The target was the glycerol operon regulatory protein from Bacillales.

Target sequence: MNQSVLKALQLLDLFDEQHPELTLKEISELSRLPKPTAYRLLQALEMRGFLMKTDEQDPRYRLGLKLLGLGQLVSDQLDLRQMARPLMEGLAYTINEAVHLVVVDGHQATYIEKVDSQRALRLFTKVGQSVPLFIGSGPKLLLAYMPEEERLEVLEKHDMYSMTEEKPIDKATLWDELVMIRQKGYALSISEQDLDTTGISFPILDYQGQVLAALTVSGLSSRFEGDNLTFINKETKIAANEISKRLGYSTAKKGVH

Starting minibinder sequence: SKLARKFRLIRRLEEENKEEQEQPEFKLERQFAKALNEIDRESGDISKKERKKKIKKARKKYRKKLRKVRKQFKKQWRRLRRQIMRMDDDD

Predicted starting complex, target first:
């Protein structure tokens, strides 16, 4: 184990959104390394572009542009559908209900991946199908986490109608539902796209913590009751969290230890 | 280390401040959504141009209130962060 390399890499972990710049003194204190030792490691990291110095007389450091270049290469390798598919297959097998992957596509939600249940009666959703963002658990979860400006543009639309009830959607009621989705961390819908069909959706997060997609489970409402509802909810959450981890999301980076 | 404790406290309190800020922001969005409902009820009686104008006015009112909320929580966070950074060692 190369301790000098480990110590140098650990210095990078000291930086976060709240502390984008650190002085040599602060780095020495946080790392518990003597200033001369920390300085030599910082010089190496700076030389290779992992840190940049912002003041020559009183050195202040921030993360360097090398990390942006490497991050883009990693990002180019990520494929949401490929990363999600095995976990979607495992989930569908475990709960025996249809599993979907849903993304924002302009002012609509688009299904980009599907794993069917083993049941004879199947939902008619198709990969590539788009639906309004205000109907169904996946679409509404995406709407709830959408940036404010885009969400307001969706809410300003005049003709928002329920698909199963053929009546106008009350925007204040929808908004209350979106707040509840954000508070609970998941969405539940009953008979919104198809009668007697329940959907449960959890967010899939990217490495920045932004909602990239919704993982949606759906089937006949009679199966989404009692203990089975609790089971489905738990298993879907676990799968969504694991997909997020594989995409680079980590809560550990938000803590300094 | 004392600095590590301060940074952990800062991170925790910033998250709590953001969560507290969400409540009044959500309330303002609900008021805007309610205003849109009222405008929609009028749409048979007003032109498309008039509807657009009413939405713009409601959005401007919402943005003004939202800016006040954001300014309040920004000041609150700056004060809290300064207090934490000035803390002497109490261990």
């Amino acid at each position: 184990m190369n301790q000098s390399v480990l110590k140098a890499l650990q210095l990078l972990d000291l930086f976060d959104e709240q502390h984008p710049e650190l002085t040599l003194k602060e780095i020495s204190e946080l790392s518990r390394l003597p200033k001369p030792t920390a300085y030599r490691l910082l010089q190496a990291l700076e030389m290779r572009g992992f840190l940049m110095k912002t003041d020559e007389q009183d050195p202040r450091y921030r993360l360097g542009l090398k990390l942006l270049g490497l991050g883009q290469l990693v990002s180019d390798q990520l494929d949401l559908r490929q990363m999600a598919r095995p976990l979607m297959e495992g989930l569908a097998y475990t709960i025996n209900e249809a599993v979907h992957l849903v993304v924002v596509d302009g002012h609509q939600a688009t299904y980009i991946e599907k794993v069917d249940s083993q049941r004879a009666l199947r939902l008619f959703t198709k990969v590539g199908q788009s639906v309004p963002l205000f109907i169904g658990s996946g679409p509404k979860l995406l709407l709830a986490y959408m940036p404010e400006e885009e969400r307001l543009e969706v809410l300003e639309k005049h003709d928002m109608y329920s698909m199963t009830e053929e009546k106008p959607i009350d925007k204040a009621t929808l908004w209350d539902e979106l707040v509840m989705i954000r508070q609970k961390g998941y969405a539940l819908s009953i008979s919104e796209q198809d009668l007697d069909t329940t959907g449960i959706s959890f967010p899939i997060l990217d490495y920045q913590g932004q909602v990239l997609a919704a993982l949606t489970v759906s089937g006949l409402s009679s199966r989404f009751e009692g203990d089975n509802l609790t089971f489905i909810n738990k298993e879907t959450k676990i799968a969504a969290n694991e997909i997020s981890k594989r995409l680079g999301y980590s809560t550990a980076k938000k803590g300094v230890h | 280390s004392k600095l590590a404790r301060k940074f952990r406290l800062i991170r925790r309190l910033e998250e709590e401040n953001k969560e507290e800020q969400e409540q009044p922001e959500f309330k303002l969005e609900r008021q805007f959504a309610k205003a849109l409902n009222e405008i929609d009820r009028e749409s048979g009686d007003i032109s498309k141009k008039e509807r657009k104008k009413k939405i713009k006015k409601a959005r401007k009112k919402y943005r003004k209130k939202l800016r006040k909320v954001r300014k309040q929580f920004k000041k609150q966070w700056r004060r809290l962060r300064r207090q934490i950074m000035r803390m002497d060692d109490d261990d």

All structures were computed, and the effect of each mutation was inferred from the predicted interface rather than measured.

The first mutant was R30L. In the binder's first helix, R30 lay against target W175 and D176 and formed a salt bridge with D176. The mutant was predicted to bind far more weakly than the starting design, which remained the baseline. The model could not place it reliably on the target. Leucine is shorter than arginine and uncharged, so the likely cost was the pairing with D176, which a nonpolar side chain cannot replace.

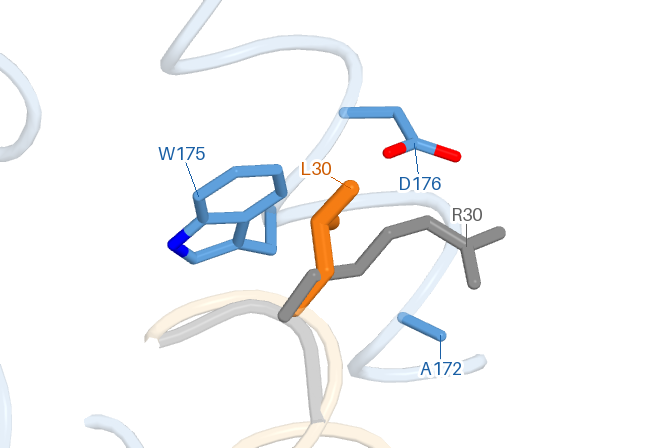
R30L laid onto the earlier design's pose near target A172, W175 and D176, with the old side chain in gray, the new one in orange and target residues in blue. Dashes in these pictures mark polar contacts in a single prediction; the description keeps to bonds found in a majority of the models.

R63K changed a residue in the binder's second helix that formed salt bridges with target E148 and E149. Predicted binding was essentially unchanged, and the baseline stayed as it was. The lysine reached both glutamates, and binder R59 gained some packing against target E156. A long, positively charged side chain seemed sufficient here, without any need for arginine's guanidinium group.

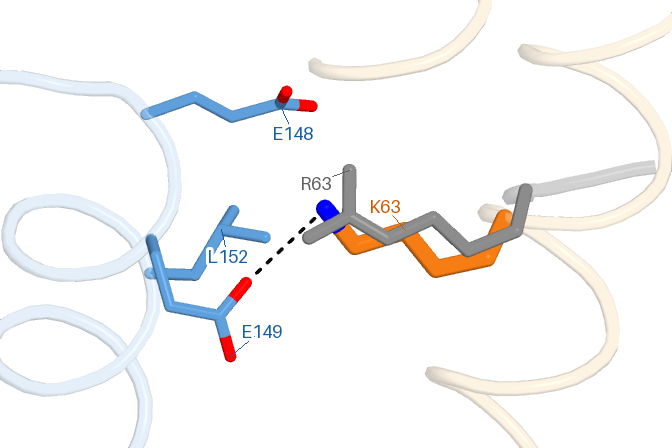
R63K with target E148, E149 and L152.

Next came E22Q, at a first-helix position where the glutamate only grazed target R182. This mutation was computed to be neutral and was not kept. The glutamine made no lasting contact with the target. Although a glutamate near an arginine might look useful, this one probably sat too far out for its charge to matter.

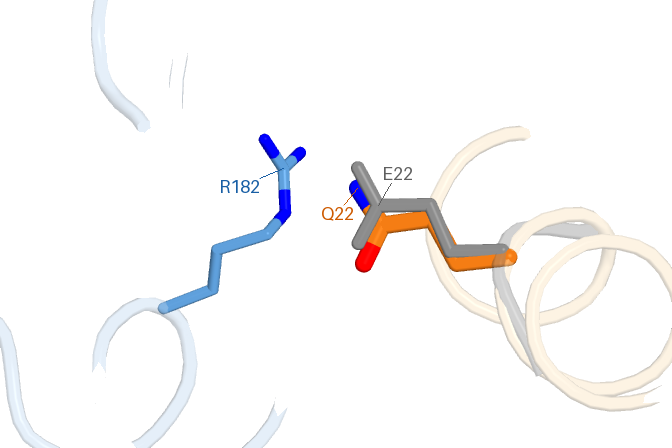
E22Q with target R182.

In K34E, the charge was reversed at a first-helix residue that had only marginal contact with target A172. The mutant was predicted to bind more tightly and became the baseline. E34 itself still only brushed A172, but binder R30 now rested against that alanine, and binder R59 against target E156. The direct contacts of position 34 did not explain the gain. One possibility is that the glutamate steadied R30, a helical turn away, where the lysine had repelled it.

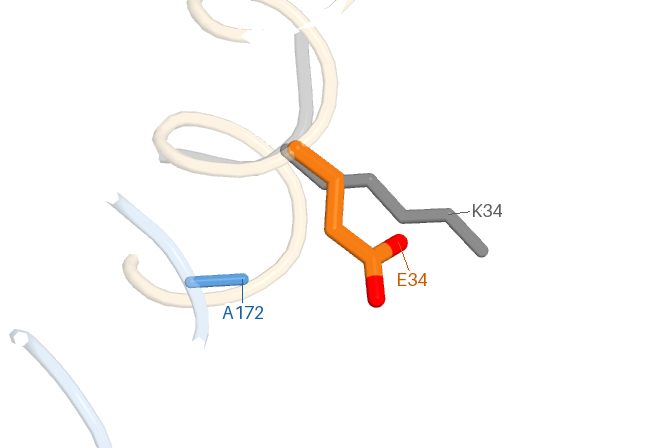
K34E with target A172.

Y62D, made on this new baseline, replaced a second-helix tyrosine that hydrogen-bonded to target E148 and lay against E148 and L152. It was computed to be highly unfavorable and was dropped. No dependable binding mode emerged. Aspartate lacks both the ring that covered L152 and the hydroxyl that could donate a hydrogen bond, and it brings negative charge toward an acidic patch. Any of these could have contributed.

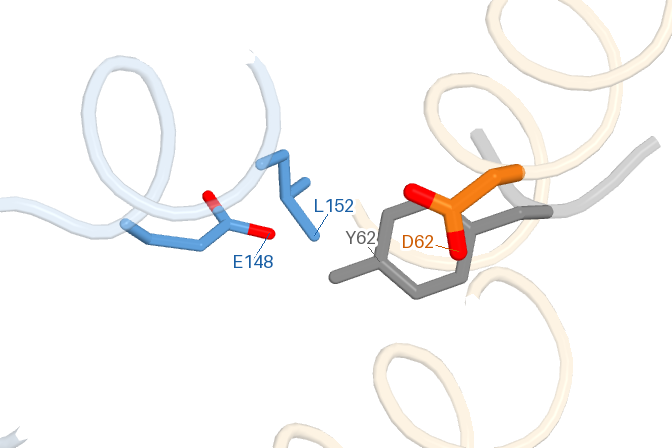
Y62D with target E148 and L152.

Binder D40, in the first helix, formed a salt bridge with target K171 and was mutated in D40N. The change was predicted to impair binding severely, so the aspartate stayed. The position of the mutant on the target became uncertain. Because asparagine is almost the same size and shape as aspartate, the result pointed to the negative charge as the important feature opposite K171.

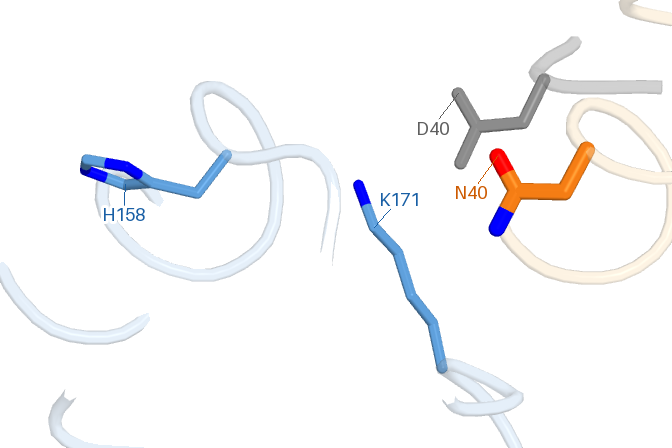
D40N with target H158 and K171.

N37D made the opposite exchange one helical turn away. Binder N37 hydrogen-bonded to target D170 and to the backbone of K171, and fitted closely against both residues. Much weaker binding was predicted, and the mutation was discarded. The model found no convincing arrangement for the complex. The amide of asparagine can donate hydrogen bonds, whereas a charged aspartate only accepts them and would probably repel D170. Together with D40N, this suggested that charge had to be matched residue by residue along this helix.

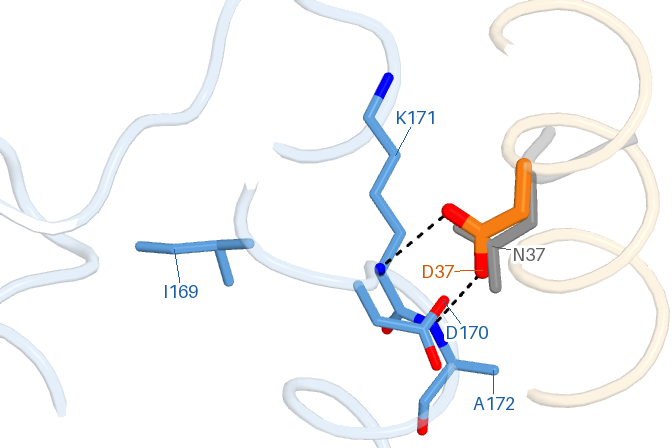
N37D with target I169, D170, K171 and A172.

R63A returned to the binder arginine that paired with target E148 and E149. This mutant was predicted to bind more weakly, leaving the baseline unchanged. The alanine made no steady contact with the target, and at the other end of the interface binder L3 lost its contact with target E29. Since lysine had been tolerated, the loss most likely came from removing a positive charge with enough reach to meet the glutamates.

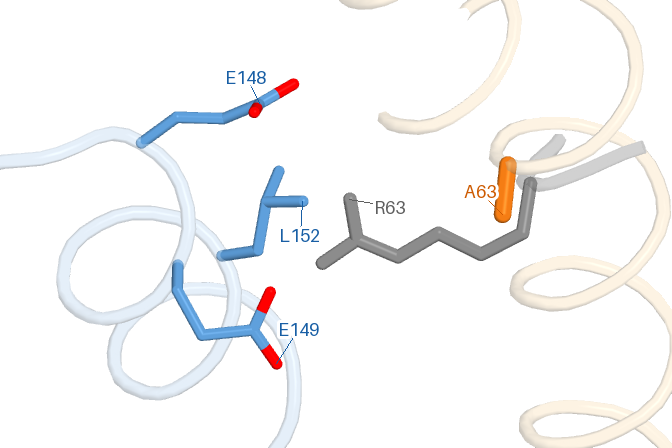
R63A with target E148, E149 and L152.

With E34R, a positive charge went back into the binder position where the baseline's glutamate lightly touched target A172. The mutation was computed to be unfavorable, and E34 was retained. The arginine made the same faint contact, but elsewhere binder R30 came away from target A172, binder F26 from target V179, and binder R59 lost its salt bridge with target E149. Glutamate had now outperformed both lysine and arginine. The packing of R30 against A172 was absent with either basic residue, consistent with an indirect effect through that neighbor.

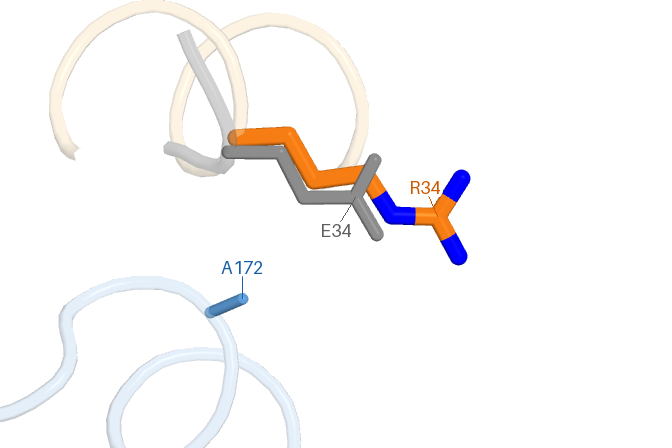
E34R with target A172.

R30M was tested when binder R30 lay along target A172, W175 and D176 and held its salt bridge to D176. It was predicted to impair binding greatly and was not carried forward. The mutant had no well-defined placement on the target. Methionine is long and flexible enough to imitate much of arginine's aliphatic stem, yet like leucine it could not stand in for it. Both results suggested that the charged tip was needed as well as the packing.

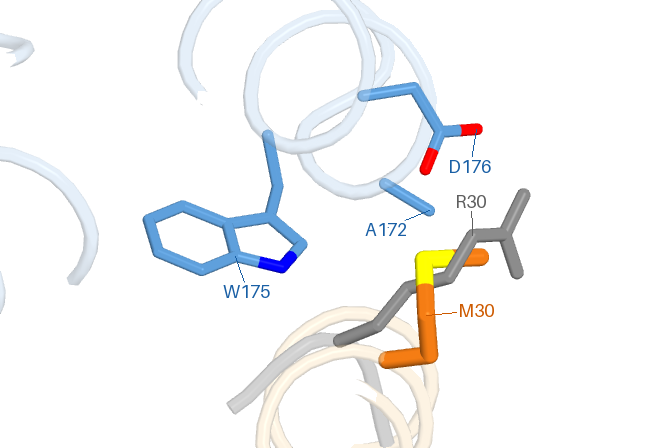
R30M laid onto the earlier design's pose, with target A172, W175 and D176.

The L36Q mutant altered a first-helix leucine nestled among target L155, E156 and K171. Its predicted binding was far weaker than that of the baseline, which was kept. The model gave no trustworthy complex. Although E156 and K171 carry charges, their side chains have nonpolar stems, and with L155 these could form a hydrophobic seat. A polar amide was probably a poor fit there.

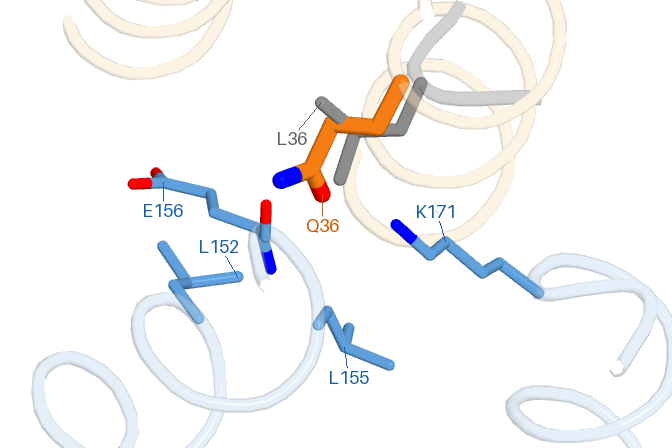
L36Q laid onto the earlier design's pose, with target L152, L155, E156 and K171.

In the binder's second helix, I55 rested against target E156, and I55K replaced it with lysine. This was computed to be strongly unfavorable and was set aside. The mutant could not be positioned with confidence. A lysine beside a glutamate might have offered a salt bridge, but the site appeared to depend more on the close fit of a compact, branched hydrophobic residue. The nearby positive charge of target K171 may have added to the cost.

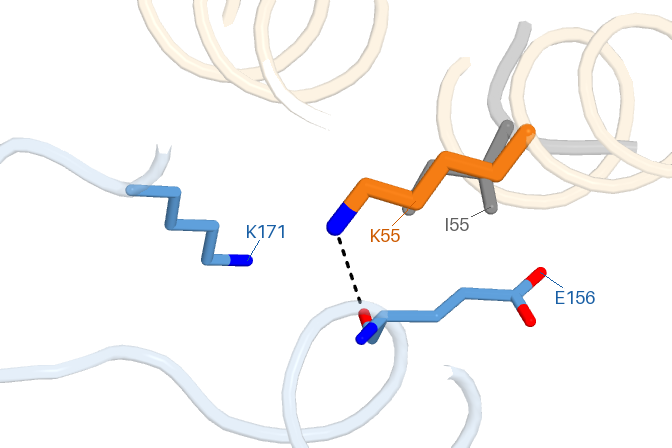
I55K with target E156 and K171.

I55Y put an aromatic ring in place of the same isoleucine next to target E156. The mutant was predicted to bind much more weakly, and I55 remained. The tyrosine still touched E156, but binder R51 lost its hydrogen bond to that residue's backbone. Binder R30 also parted from target A172, and binder L3 from target E29. The bulkier ring may have shifted the binder enough to loosen contacts elsewhere. Lysine and tyrosine both extend farther than isoleucine, so limited room would account for both results.

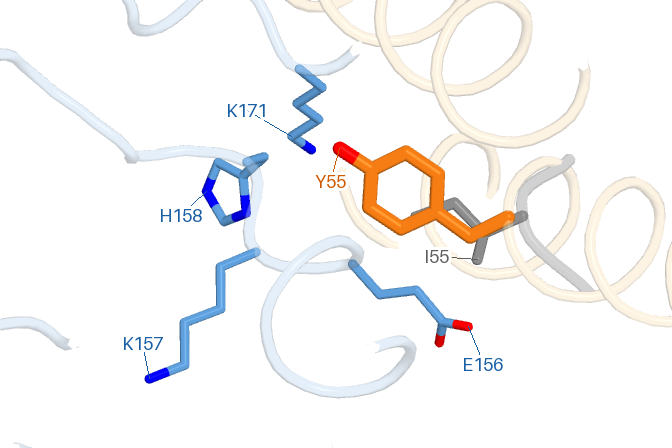
I55Y with target E156, K157, H158 and K171.

R51S shortened a second-helix arginine that hydrogen-bonded to the backbone of target E156 and leaned on H158, while sitting close to the like charge of K171. The mutation was predicted to impair binding and was not adopted. Serine had no consistent contact with the target, and binder R59 lost both its salt bridge to target E149 and its packing against L152. The arginine's hold on this edge of the site apparently outweighed any repulsion from K171.

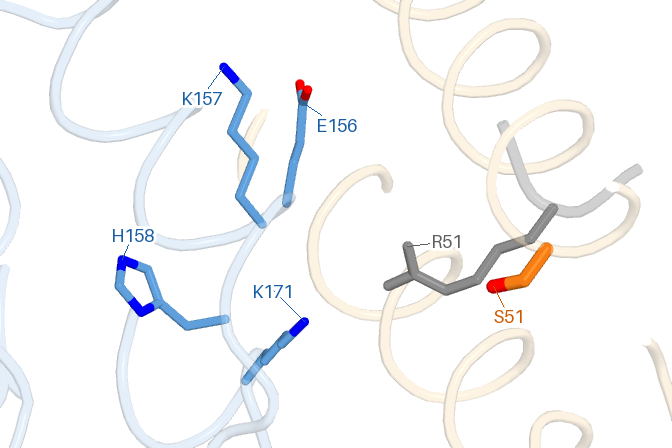
R51S with target E156, K157, H158 and K171.

F26W enlarged a first-helix ring that lay against target W175 and V179, at a position whose backbone also hydrogen-bonded to W175. The mutant was predicted to bind about as tightly as the baseline, and the phenylalanine was kept. Tryptophan preserved those contacts and reached target L178 and R182 as well, while binder L3 lost contact with target E29 and binder R59 no longer packed against target E156. There seemed to be room for a larger aromatic, but covering more surface brought no net gain.

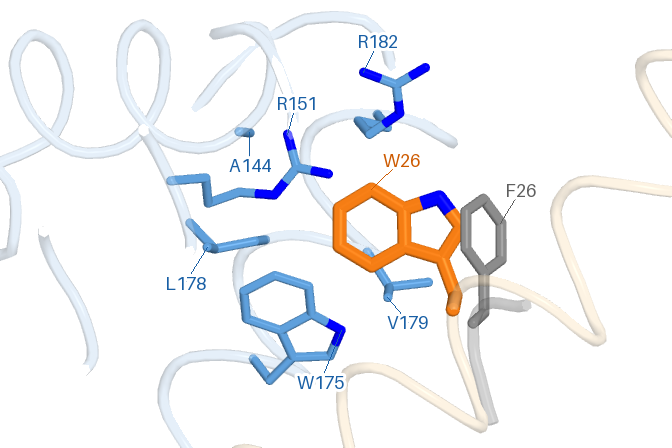
F26W with target A144, R151, W175, L178, V179 and R182.

L36N revisited the binder leucine seated among target L155, E156 and K171. It was computed to be very unfavorable, and the baseline stood. The model did not settle on a credible complex. Asparagine is close to leucine in shape but polar, and it fared as poorly as the longer glutamine. The shared outcome suggested that this position needed hydrophobic character, whatever the length of the side chain.

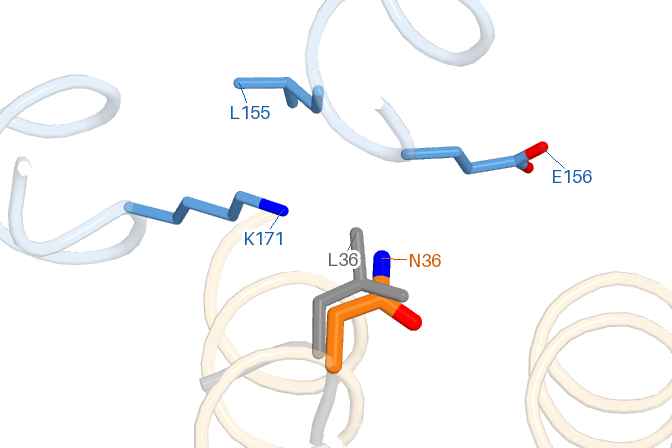
L36N laid onto the earlier design's pose, with target L155, E156 and K171.

E29M changed a first-helix glutamate with mixed surroundings. Binder E29 formed a salt bridge with target R151, but it also sat near the like charge of E148 and pressed against the nonpolar L152 and W175. The mutant was predicted to bind far more tightly and became the baseline. The methionine kept the contacts with L152 and W175 and reached L155 too, and binder A33 gained contact with target A172. The R151 salt bridge was gone, as were those from binder R59 to target E149 and from binder R63 to target E148, and R59 no longer touched L152. Filling a hydrophobic patch and removing a poorly placed negative charge probably more than repaid these losses.

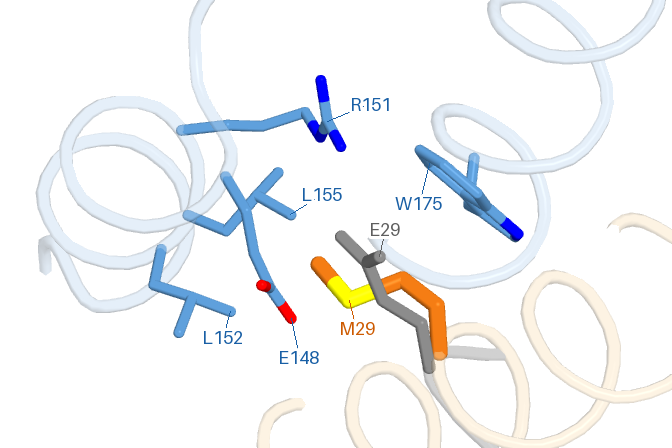
E29M with target E148, R151, L152, L155 and W175.

The best design overall was E29M+K34E, which was predicted to bind far more tightly than the starting design.

Final sequence: SKLARKFRLIRRLEEENKEEQEQPEFKLMRQFAEALNEIDRESGDISKKERKKKIKKARKKYRKKLRKVRKQFKKQWRRLRRQIMRMDDDD

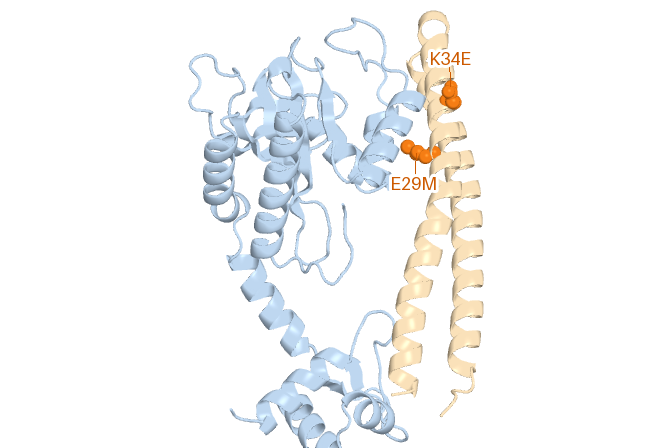
The whole final complex, with the target in pale blue, the binder in pale orange and the side chains that differ from the start as orange spheres.

Taken together, the predictions favored a hydrophobic center facing target L152, L155, E156 and W175. On the binder, this meant methionine rather than glutamate at 29, leucine rather than a polar amide at 36, and compact isoleucine rather than lysine or tyrosine at 55. Position 26 accepted either phenylalanine or tryptophan, and tyrosine at 62, which both covered target L152 and hydrogen-bonded to E148, was much preferred to aspartate.

Around that center, the predictions favored closely matched polar partners: binder R30 for target D176, N37 for target D170 and the K171 backbone, D40 for target K171, R51 for the target E156 backbone and H158, and arginine or lysine at 63 for target E148 and E149. Glutamate was preferred to a basic residue at binder position 34, despite lying near target D170 in the final model, while the charge at 22 made little difference. Binder L3, F7, R11 and E14 formed a further patch against target D16, Q18, H19, L22, E26 and L30, but they were never mutated, so their importance remained unknown. The changes to avoid, by these predictions, were neutralizing 30 or 40, placing an acid at 37 or 62, making 36 polar, lengthening 55, and trimming 51 or 63 out of reach of the target.